Researcher: The target is a Rieske [2Fe-2S] domain-containing protein from Bacteroidota: MDRKNFIKTCGFACIGGAVLSPLLQGCATADHYVKADTKGNILVIKKAEFIKTGGSGKASYHKYVILKNQQFGFPICIYRFAADEYTALLMRCTHKGCEVKPQGDFLVCPCHGSEFTNRGVVQSAPAQENLKAFIIKTDNENIYIQV

The starting antibody Fv is: VH: QVQLQESGAELVRPGASVKLSCKASGYTFINDVMNWVKQRPGQGLEWIGNIQTGYGETNYNQKFKDKATLTVDKSSNTAYIQLSSPTSEDSAVYYCTRWYNKYDYWGQGTTLTVSA VL: DIQLTQSPALMSASPGEKVTMTCSASSSVIFFYWYQQKPRSSPKPWIYLASNLYSGVPARFSGSGSGTSYSLTISSMEAEDAATYYCQQETELLWTFGGGTKLELK

Predicted complex (target, then binder):
Amino acid sequence: MDRKNFIKTCGFACIGGAVLSPLLQGCATADHYVKADTKGNILVIKKAEFIKTGGSGKASYHKYVILKNQQFGFPICIYRFAADEYTALLMRCTHKGCEVKPQGDFLVCPCHGSEFTNRGVVQSAPAQENLKAFIIKTDNENIYIQV
Amino acid sequence: QVQLQESGAELVRPGASVKLSCKASGYTFINDVMNWVKQRPGQGLEWIGNIQTGYGETNYNQKFKDKATLTVDKSSNTAYIQLSSPTSEDSAVYYCTRWYNKYDYWGQGTTLTVSA
Amino acid sequence: DIQLTQSPALMSASPGEKVTMTCSASSSVIFFYWYQQKPRSSPKPWIYLASNLYSGVPARFSGSGSGTSYSLTISSMEAEDAATYYCQQETELLWTFGGGTKLELK
């Protein structure tokens, strides 16, 4: 059954007393937070963390997941490009140190509007340097992030 | 497809600085680590050091800290090793090797000969 | 620095024989690799992350181990397996190679 299109447009969480409804959550792209195992200076996450649940039964993947990390004071955004291709980016803007936010295939600094690619390459001023990218290794099941 | 193209064989006189190159193609080296490995004739593999191609940050085997200088040119996707004051001990094959995710790609090696 | 000690330095095996060589690390490591090298050739990546075969590596090869103790096994020796095998580890982006195990056909 098709629902009215304004319910599907998202972002209208009521005015003046708004509550977050289950239908509005289905419209918004919620960030996917994950936990890692720690082995020394290595964070380990499962590749399975990128598998979407509750889909049509076809394999589908989150574009990125977010890992909270105490060591740097900022989360790590991990983009998936393929089964064996990932990029891990510190979510710290290189302009003034605000937390950048992933928005699909790129990241935006909410403070001054700097933009970065999903590989951390600076695209828009005022930032002039790329995001910190961590070295990644993978095997068949795991992603190893060297912090 | 990913390829590492190393510079051609070099013959140098003792003391004449030499710079070897390793050009990456088929992939953009923004977050890669380029390692350099030395092998003298009939000897084992020695790690020289590496460079993170996006940031230029380097790590060196302490044995090579005063011998080798690693640099990168991001615009050409090329990594370099410069050997200062070469001696006959520096005559070897020099390999570049890319490290990204699970892939370990090796160049075919550059033979350096330091003649008397 | 983490040291890798390969044993034996030299060994021989007849066709069909099971071969096992070892590599010991002076402290615990996580990223561990094996390379095969034949005379006048560059090293070939053989096993990554201790136990995963690279594409094109024959299924008779296996790798095992963790922490400080690692091994490479050939379930049934073949003539083309005669080569020198190097172990390698990475810790905090620093590499160490073992001294090599030369495997000869008997």

How does it sit?

Modeller: Every structure and binding outcome here is computed, not measured. H: and L: mark the antibody's heavy and light chains, target residues have no prefix, and each chain is numbered sequentially.

The heavy chain lies along Leu131 to Lys137, with CDR-H3 also reaching Asp84. The light chain covers Ile42, Asp139 and Tyr144, and L:Glu90 forms a salt bridge with Lys137.

Researcher: What does serine in place of H:Asn31, in CDR-H1, do?

Modeller: It scores far below the start. Asparagine rests against Ala133, and the shorter serine may lose that support, but the mutant cannot be placed reliably enough to tell.

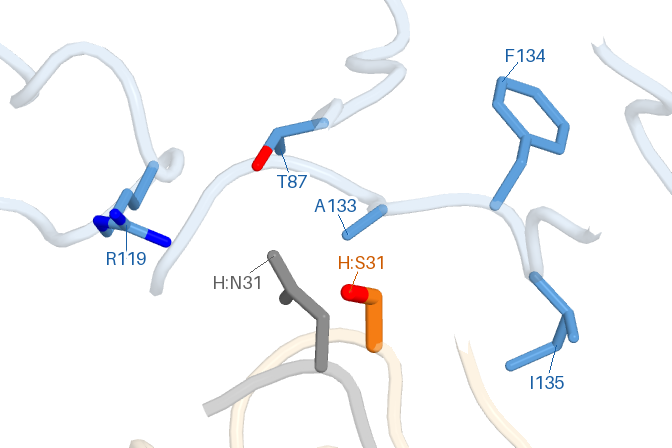
Serine in place of H:Asn31 near Ala133 and Ile135, with the old side chain gray, the new one orange and target residues blue. Dashes in these pictures mark polar contacts in a single prediction; a bond that most other predictions lack is treated as absent in the text.

Researcher: And valine in place of L:Asn52, in CDR-L2?

Modeller: That is predicted to weaken binding greatly. Asparagine only grazes Asp139 and Asn140. A greasy valine may suit this polar edge poorly, though its binding arrangement is too uncertain to confirm that.

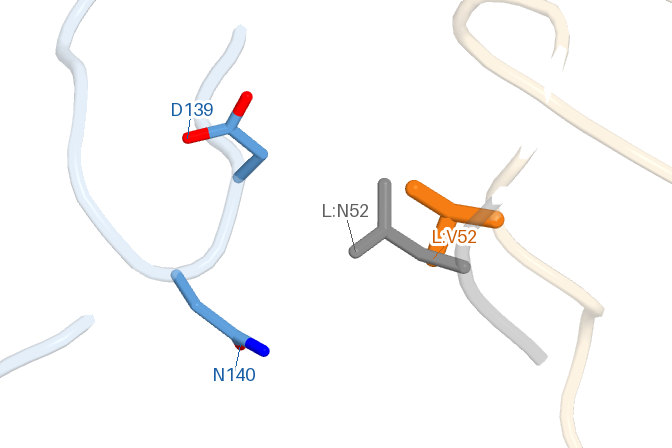
Valine in place of L:Asn52, beside Asp139 and Asn140.

Researcher: Serine in place of H:Lys102, in CDR-H3?

Modeller: It is predicted to be harmless, without being a gain. The Asp84 salt bridge goes, as do light-chain contacts with Lys39 and Gln146, but serine's hydrogen bond to Thr138 may compensate. The start remains the working design.

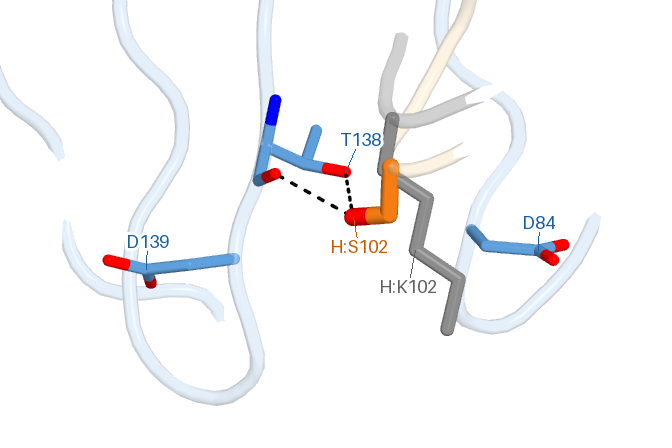
Serine in place of H:Lys102, near Asp84 and Thr138.

Researcher: Next door, glutamine in place of H:Asn101?

Modeller: This mutant outperforms the start in silico and becomes the working design. Asparagine leans on Asp84, whereas glutamine lies against Glu85, Tyr86 and Ile136, hydrogen-bonds to the Tyr86 backbone and pairs its own backbone with that of Thr138. Its extra methylene probably supplies the reach, outweighing a lost bond between L:Glu90 and Gln146.

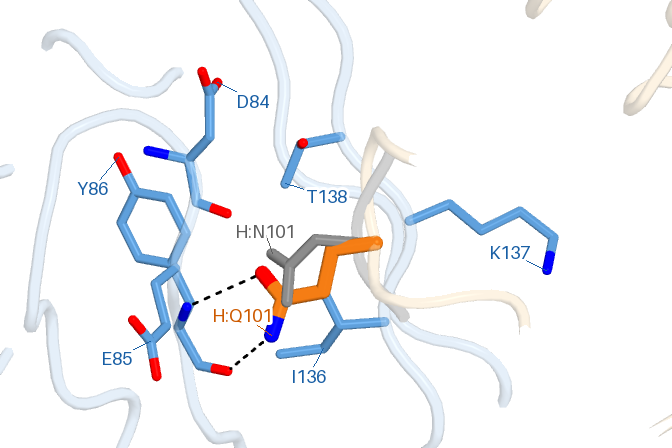
Glutamine in place of H:Asn101, among Glu85, Tyr86, Ile136 and Thr138.

Researcher: What about tyrosine in place of H:Asn31, valine in place of L:Ile30, methionine in place of L:Tyr48 and arginine in place of L:Asn52?

Modeller: Together they are predicted to diminish binding, and are dropped. Tyrosine bonds to the Arg119 backbone, arginine forms salt bridges with Asp139 and Glu141, and methionine keeps the framework's contact with Asp139. However, valine in CDR-L1 loses Ile42, and H:Gln101 loses Ile136. Lost packing may outweigh the polar gains, but no single edit can be blamed.

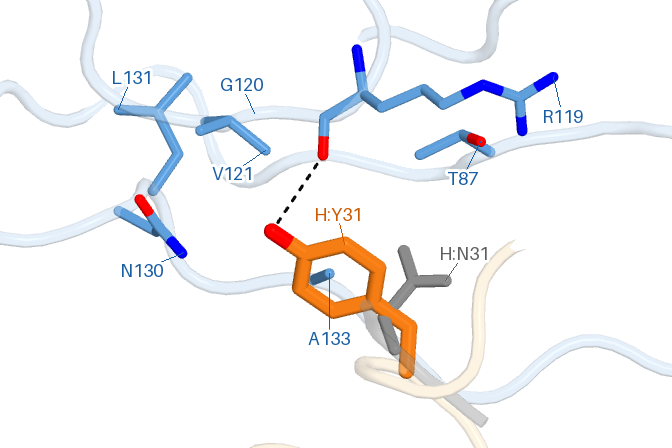
Tyrosine in place of H:Asn31, near Arg119 and Ala133.

Researcher: Valine in place of H:Tyr55, in CDR-H2?

Modeller: It scores about level with the working design, which stays. Tyrosine's hydrogen bond to the Leu131 backbone disappears and valine makes no lasting contact, so that bond seems dispensable here.

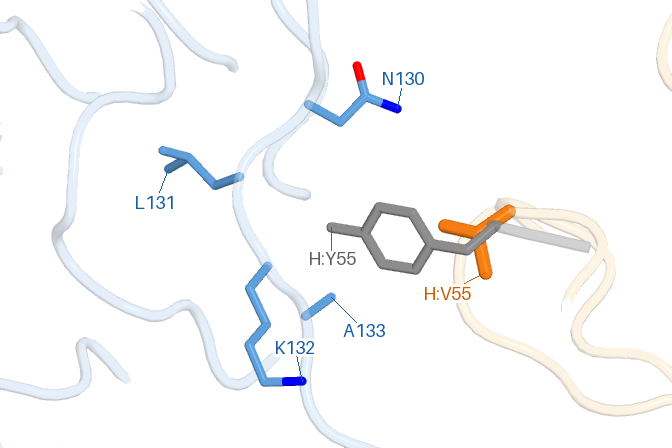
Valine in place of H:Tyr55, near Leu131 and Lys132.

Researcher: Aspartate in place of L:Glu92, in CDR-L3?

Modeller: The edit is predicted to strengthen binding and is carried forward. Aspartate keeps the hydrogen bond to Asn41, nestles against that residue and adds a bond to Gln146, although H:Gln101 slips off Ile136. The same charge on a shorter arm apparently fits these amides better.

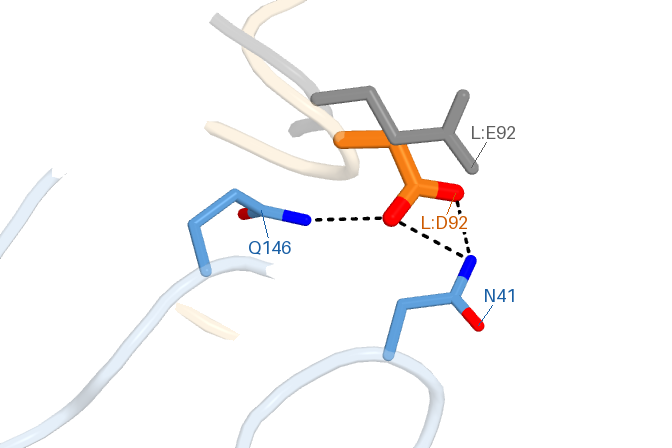
Aspartate in place of L:Glu92, with Asn41 and Gln146.

Researcher: Leucine in place of L:Ile30, in CDR-L1?

Modeller: Predicted binding hardly changes, so isoleucine stays. Leucine sits more closely against Lys39 and Ile42, which isoleucine now only brushes, but L:Asp92 loses its bond to Gln146. The effects may cancel.

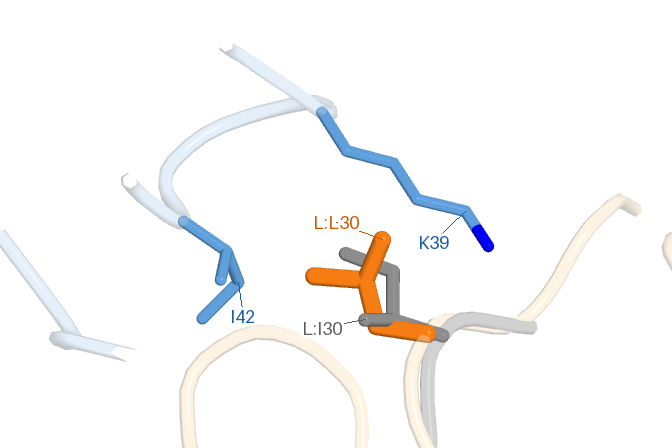
Leucine in place of L:Ile30, beside Lys39 and Ile42.

Researcher: Tyrosine in place of H:Trp99, in CDR-H3?

Modeller: This is neutral in silico and is not kept. Either aromatic ring lies against Lys137, and losing a hydrogen bond between H:Lys102 and Asn140 appears to cost little.

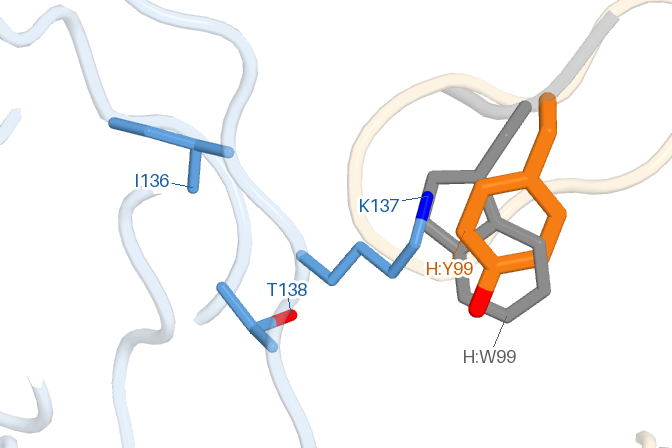
Tyrosine in place of H:Trp99, next to Lys137.

Researcher: How about leucine in place of H:Ile30, serine in place of H:Asn31, glutamine in place of H:Trp99 and asparagine in place of H:Gln101?

Modeller: The mutant underperforms the working design in silico and is set aside. Leucine meets Arg119 and Val121 instead of Gly120 and Ala133, serine loses a bond to the Ala133 backbone, and glutamine scarcely reaches Lys137. Asparagine bonds to the Asp84 and Thr138 backbones but gives up Tyr86. Both loops seem less well seated, though each edit's share is unknown.

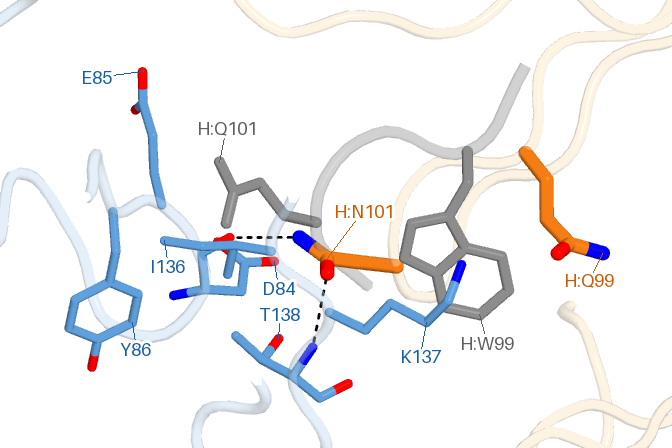
Asparagine in place of H:Gln101 and glutamine in place of H:Trp99, near Tyr86, Lys137 and Thr138.

Researcher: And tyrosine in place of H:Phe29, leucine in place of H:Ile30, proline in place of H:Thr53 and glutamine in place of H:Trp99?

Modeller: This combination is predicted to boost binding and becomes the working design. In CDR-H1, tyrosine rests on Arg119, where phenylalanine has no stable contact, and leucine keeps Gly120 and Ala133 while adding Val121 and Asn130. Glutamine replaces ring packing on Lys137 with a hydrogen bond. Proline in CDR-H2, like threonine, makes no lasting contact.

Nearby, H:Tyr100 gains Glu85 and Arg119, while CDR-H3 bonds to Thr138 and Asn140 lapse. Broader coverage around Arg119 may explain the gain, but the credit belongs to the set.

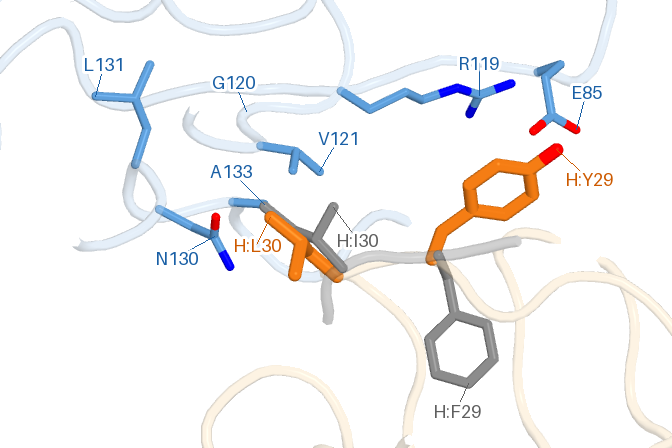
Leucine in place of H:Ile30 and tyrosine in place of H:Phe29, near Arg119, Val121 and Asn130.

Researcher: Isoleucine in place of the new H:Tyr29?

Modeller: It is predicted to be very harmful. The Arg119 contact vanishes, H:Leu30 loses Val121, H:Asn31 loses Ile135 and H:Tyr55 loses Leu131. Tyrosine, whose ring suits arginine's flat end, may steady this whole region, and it stays.

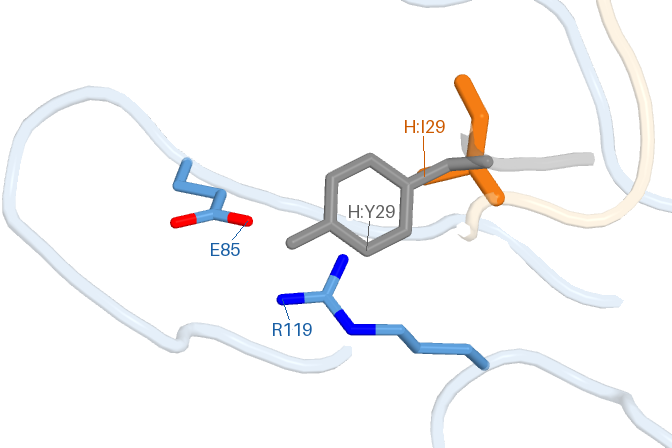
Isoleucine in place of H:Tyr29, near Glu85 and Arg119.

Researcher: Phenylalanine in place of H:Tyr29, asparagine in place of H:Gln101, aspartate in place of L:Glu90 and methionine in place of L:Asp92?

Modeller: That mutant scores far below the working design. Phenylalanine lets go of Arg119, its neighbours loosen, and asparagine shifts from Glu85, Tyr86 and Ile136 to Lys137 and Thr138. In CDR-L3, aspartate preserves the Lys137 salt bridge, but nonpolar methionine forfeits the bonds to Asn41 and Gln146. Any of these losses could contribute.

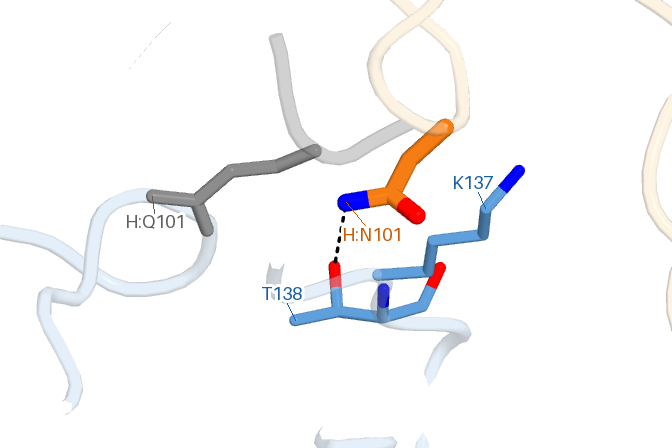
Asparagine in place of H:Gln101 near Lys137 and Thr138, with the old binder laid onto the new pose.

Researcher: Tyrosine in place of H:Lys102?

Modeller: The two score about the same, so lysine stays. Tyrosine still lies against Asp84, with a hydrogen bond replacing the salt bridge. As with serine earlier, the positive charge looks optional.

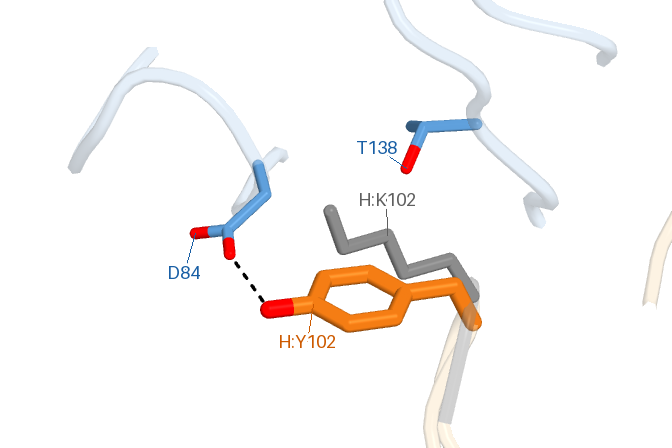
Tyrosine in place of H:Lys102, near Asp84 and Thr138.

Researcher: Phenylalanine in place of H:Tyr29, threonine in place of H:Leu30, asparagine in place of H:Gln101 and isoleucine in place of L:Leu93?

Modeller: These are predicted to weaken binding sharply, and are not kept. Phenylalanine again misses Arg119, the smaller threonine merely skims Asn130, and asparagine again moves to Lys137 and Thr138. Isoleucine preserves the CDR-L3 contacts with Ile135 and Gln146. New hydrogen bonds elsewhere apparently cannot offset the heavy-chain losses, which include H:Gln99's bond to Lys137.

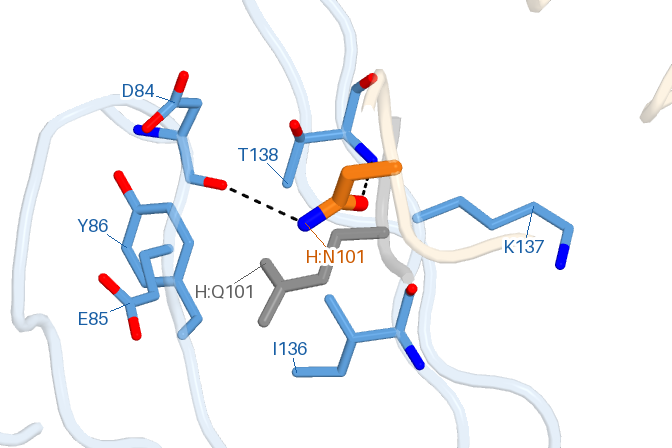
Asparagine in place of H:Gln101, among Glu85, Tyr86, Lys137 and Thr138.

Researcher: Which design comes out best?

Modeller: The one carrying H:Tyr29, H:Leu30, H:Pro53, H:Gln99, H:Gln101 and L:Asp92. It scores far above the start, with a confidently modelled interface: VH: QVQLQESGAELVRPGASVKLSCKASGYTYLNDVMNWVKQRPGQGLEWIGNIQPGYGETNYNQKFKDKATLTVDKSSNTAYIQLSSPTSEDSAVYYCTRQYQKYDYWGQGTTLTVSA VL: DIQLTQSPALMSASPGEKVTMTCSASSSVIFFYWYQQKPRSSPKPWIYLASNLYSGVPARFSGSGSGTSYSLTISSMEAEDAATYYCQQETDLLWTFGGGTKLELK

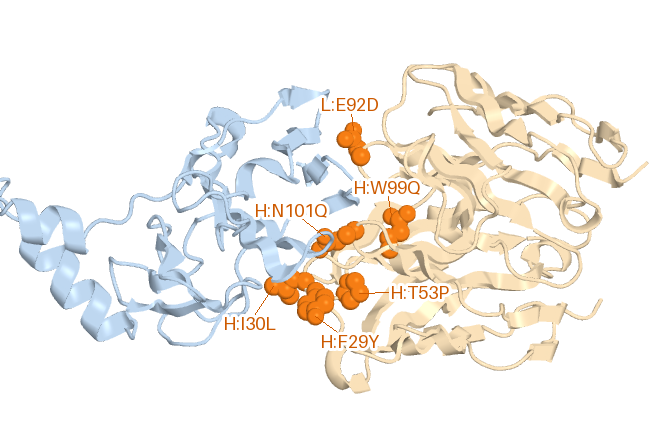
The final complex, with the target pale blue, the binder pale orange and side chains that differ from the start as orange spheres.

Researcher: What does this target want from a binder?

Modeller: The predictions favor tyrosine at H:29 against Arg119, glutamine at H:101 reaching the Tyr86 backbone, and a short acid at L:92 bonding to Asn41 and Gln146. Single edits support each. With less direct evidence, they favor leucine at H:30 across Val121 and Ala133, polar partners for Lys137 at H:99 and L:90, and hydrophobic cover for Ile135 and Tyr144 from H:Val33, L:Leu93, L:Phe31 and L:Leu49.

H:55 and H:102 tolerate the replacements tried. The predictions argue against isoleucine at H:29, serine at H:31 and valine at L:52, and against shortening H:Gln101 to asparagine, even though asparagine finds hydrogen bonds of its own.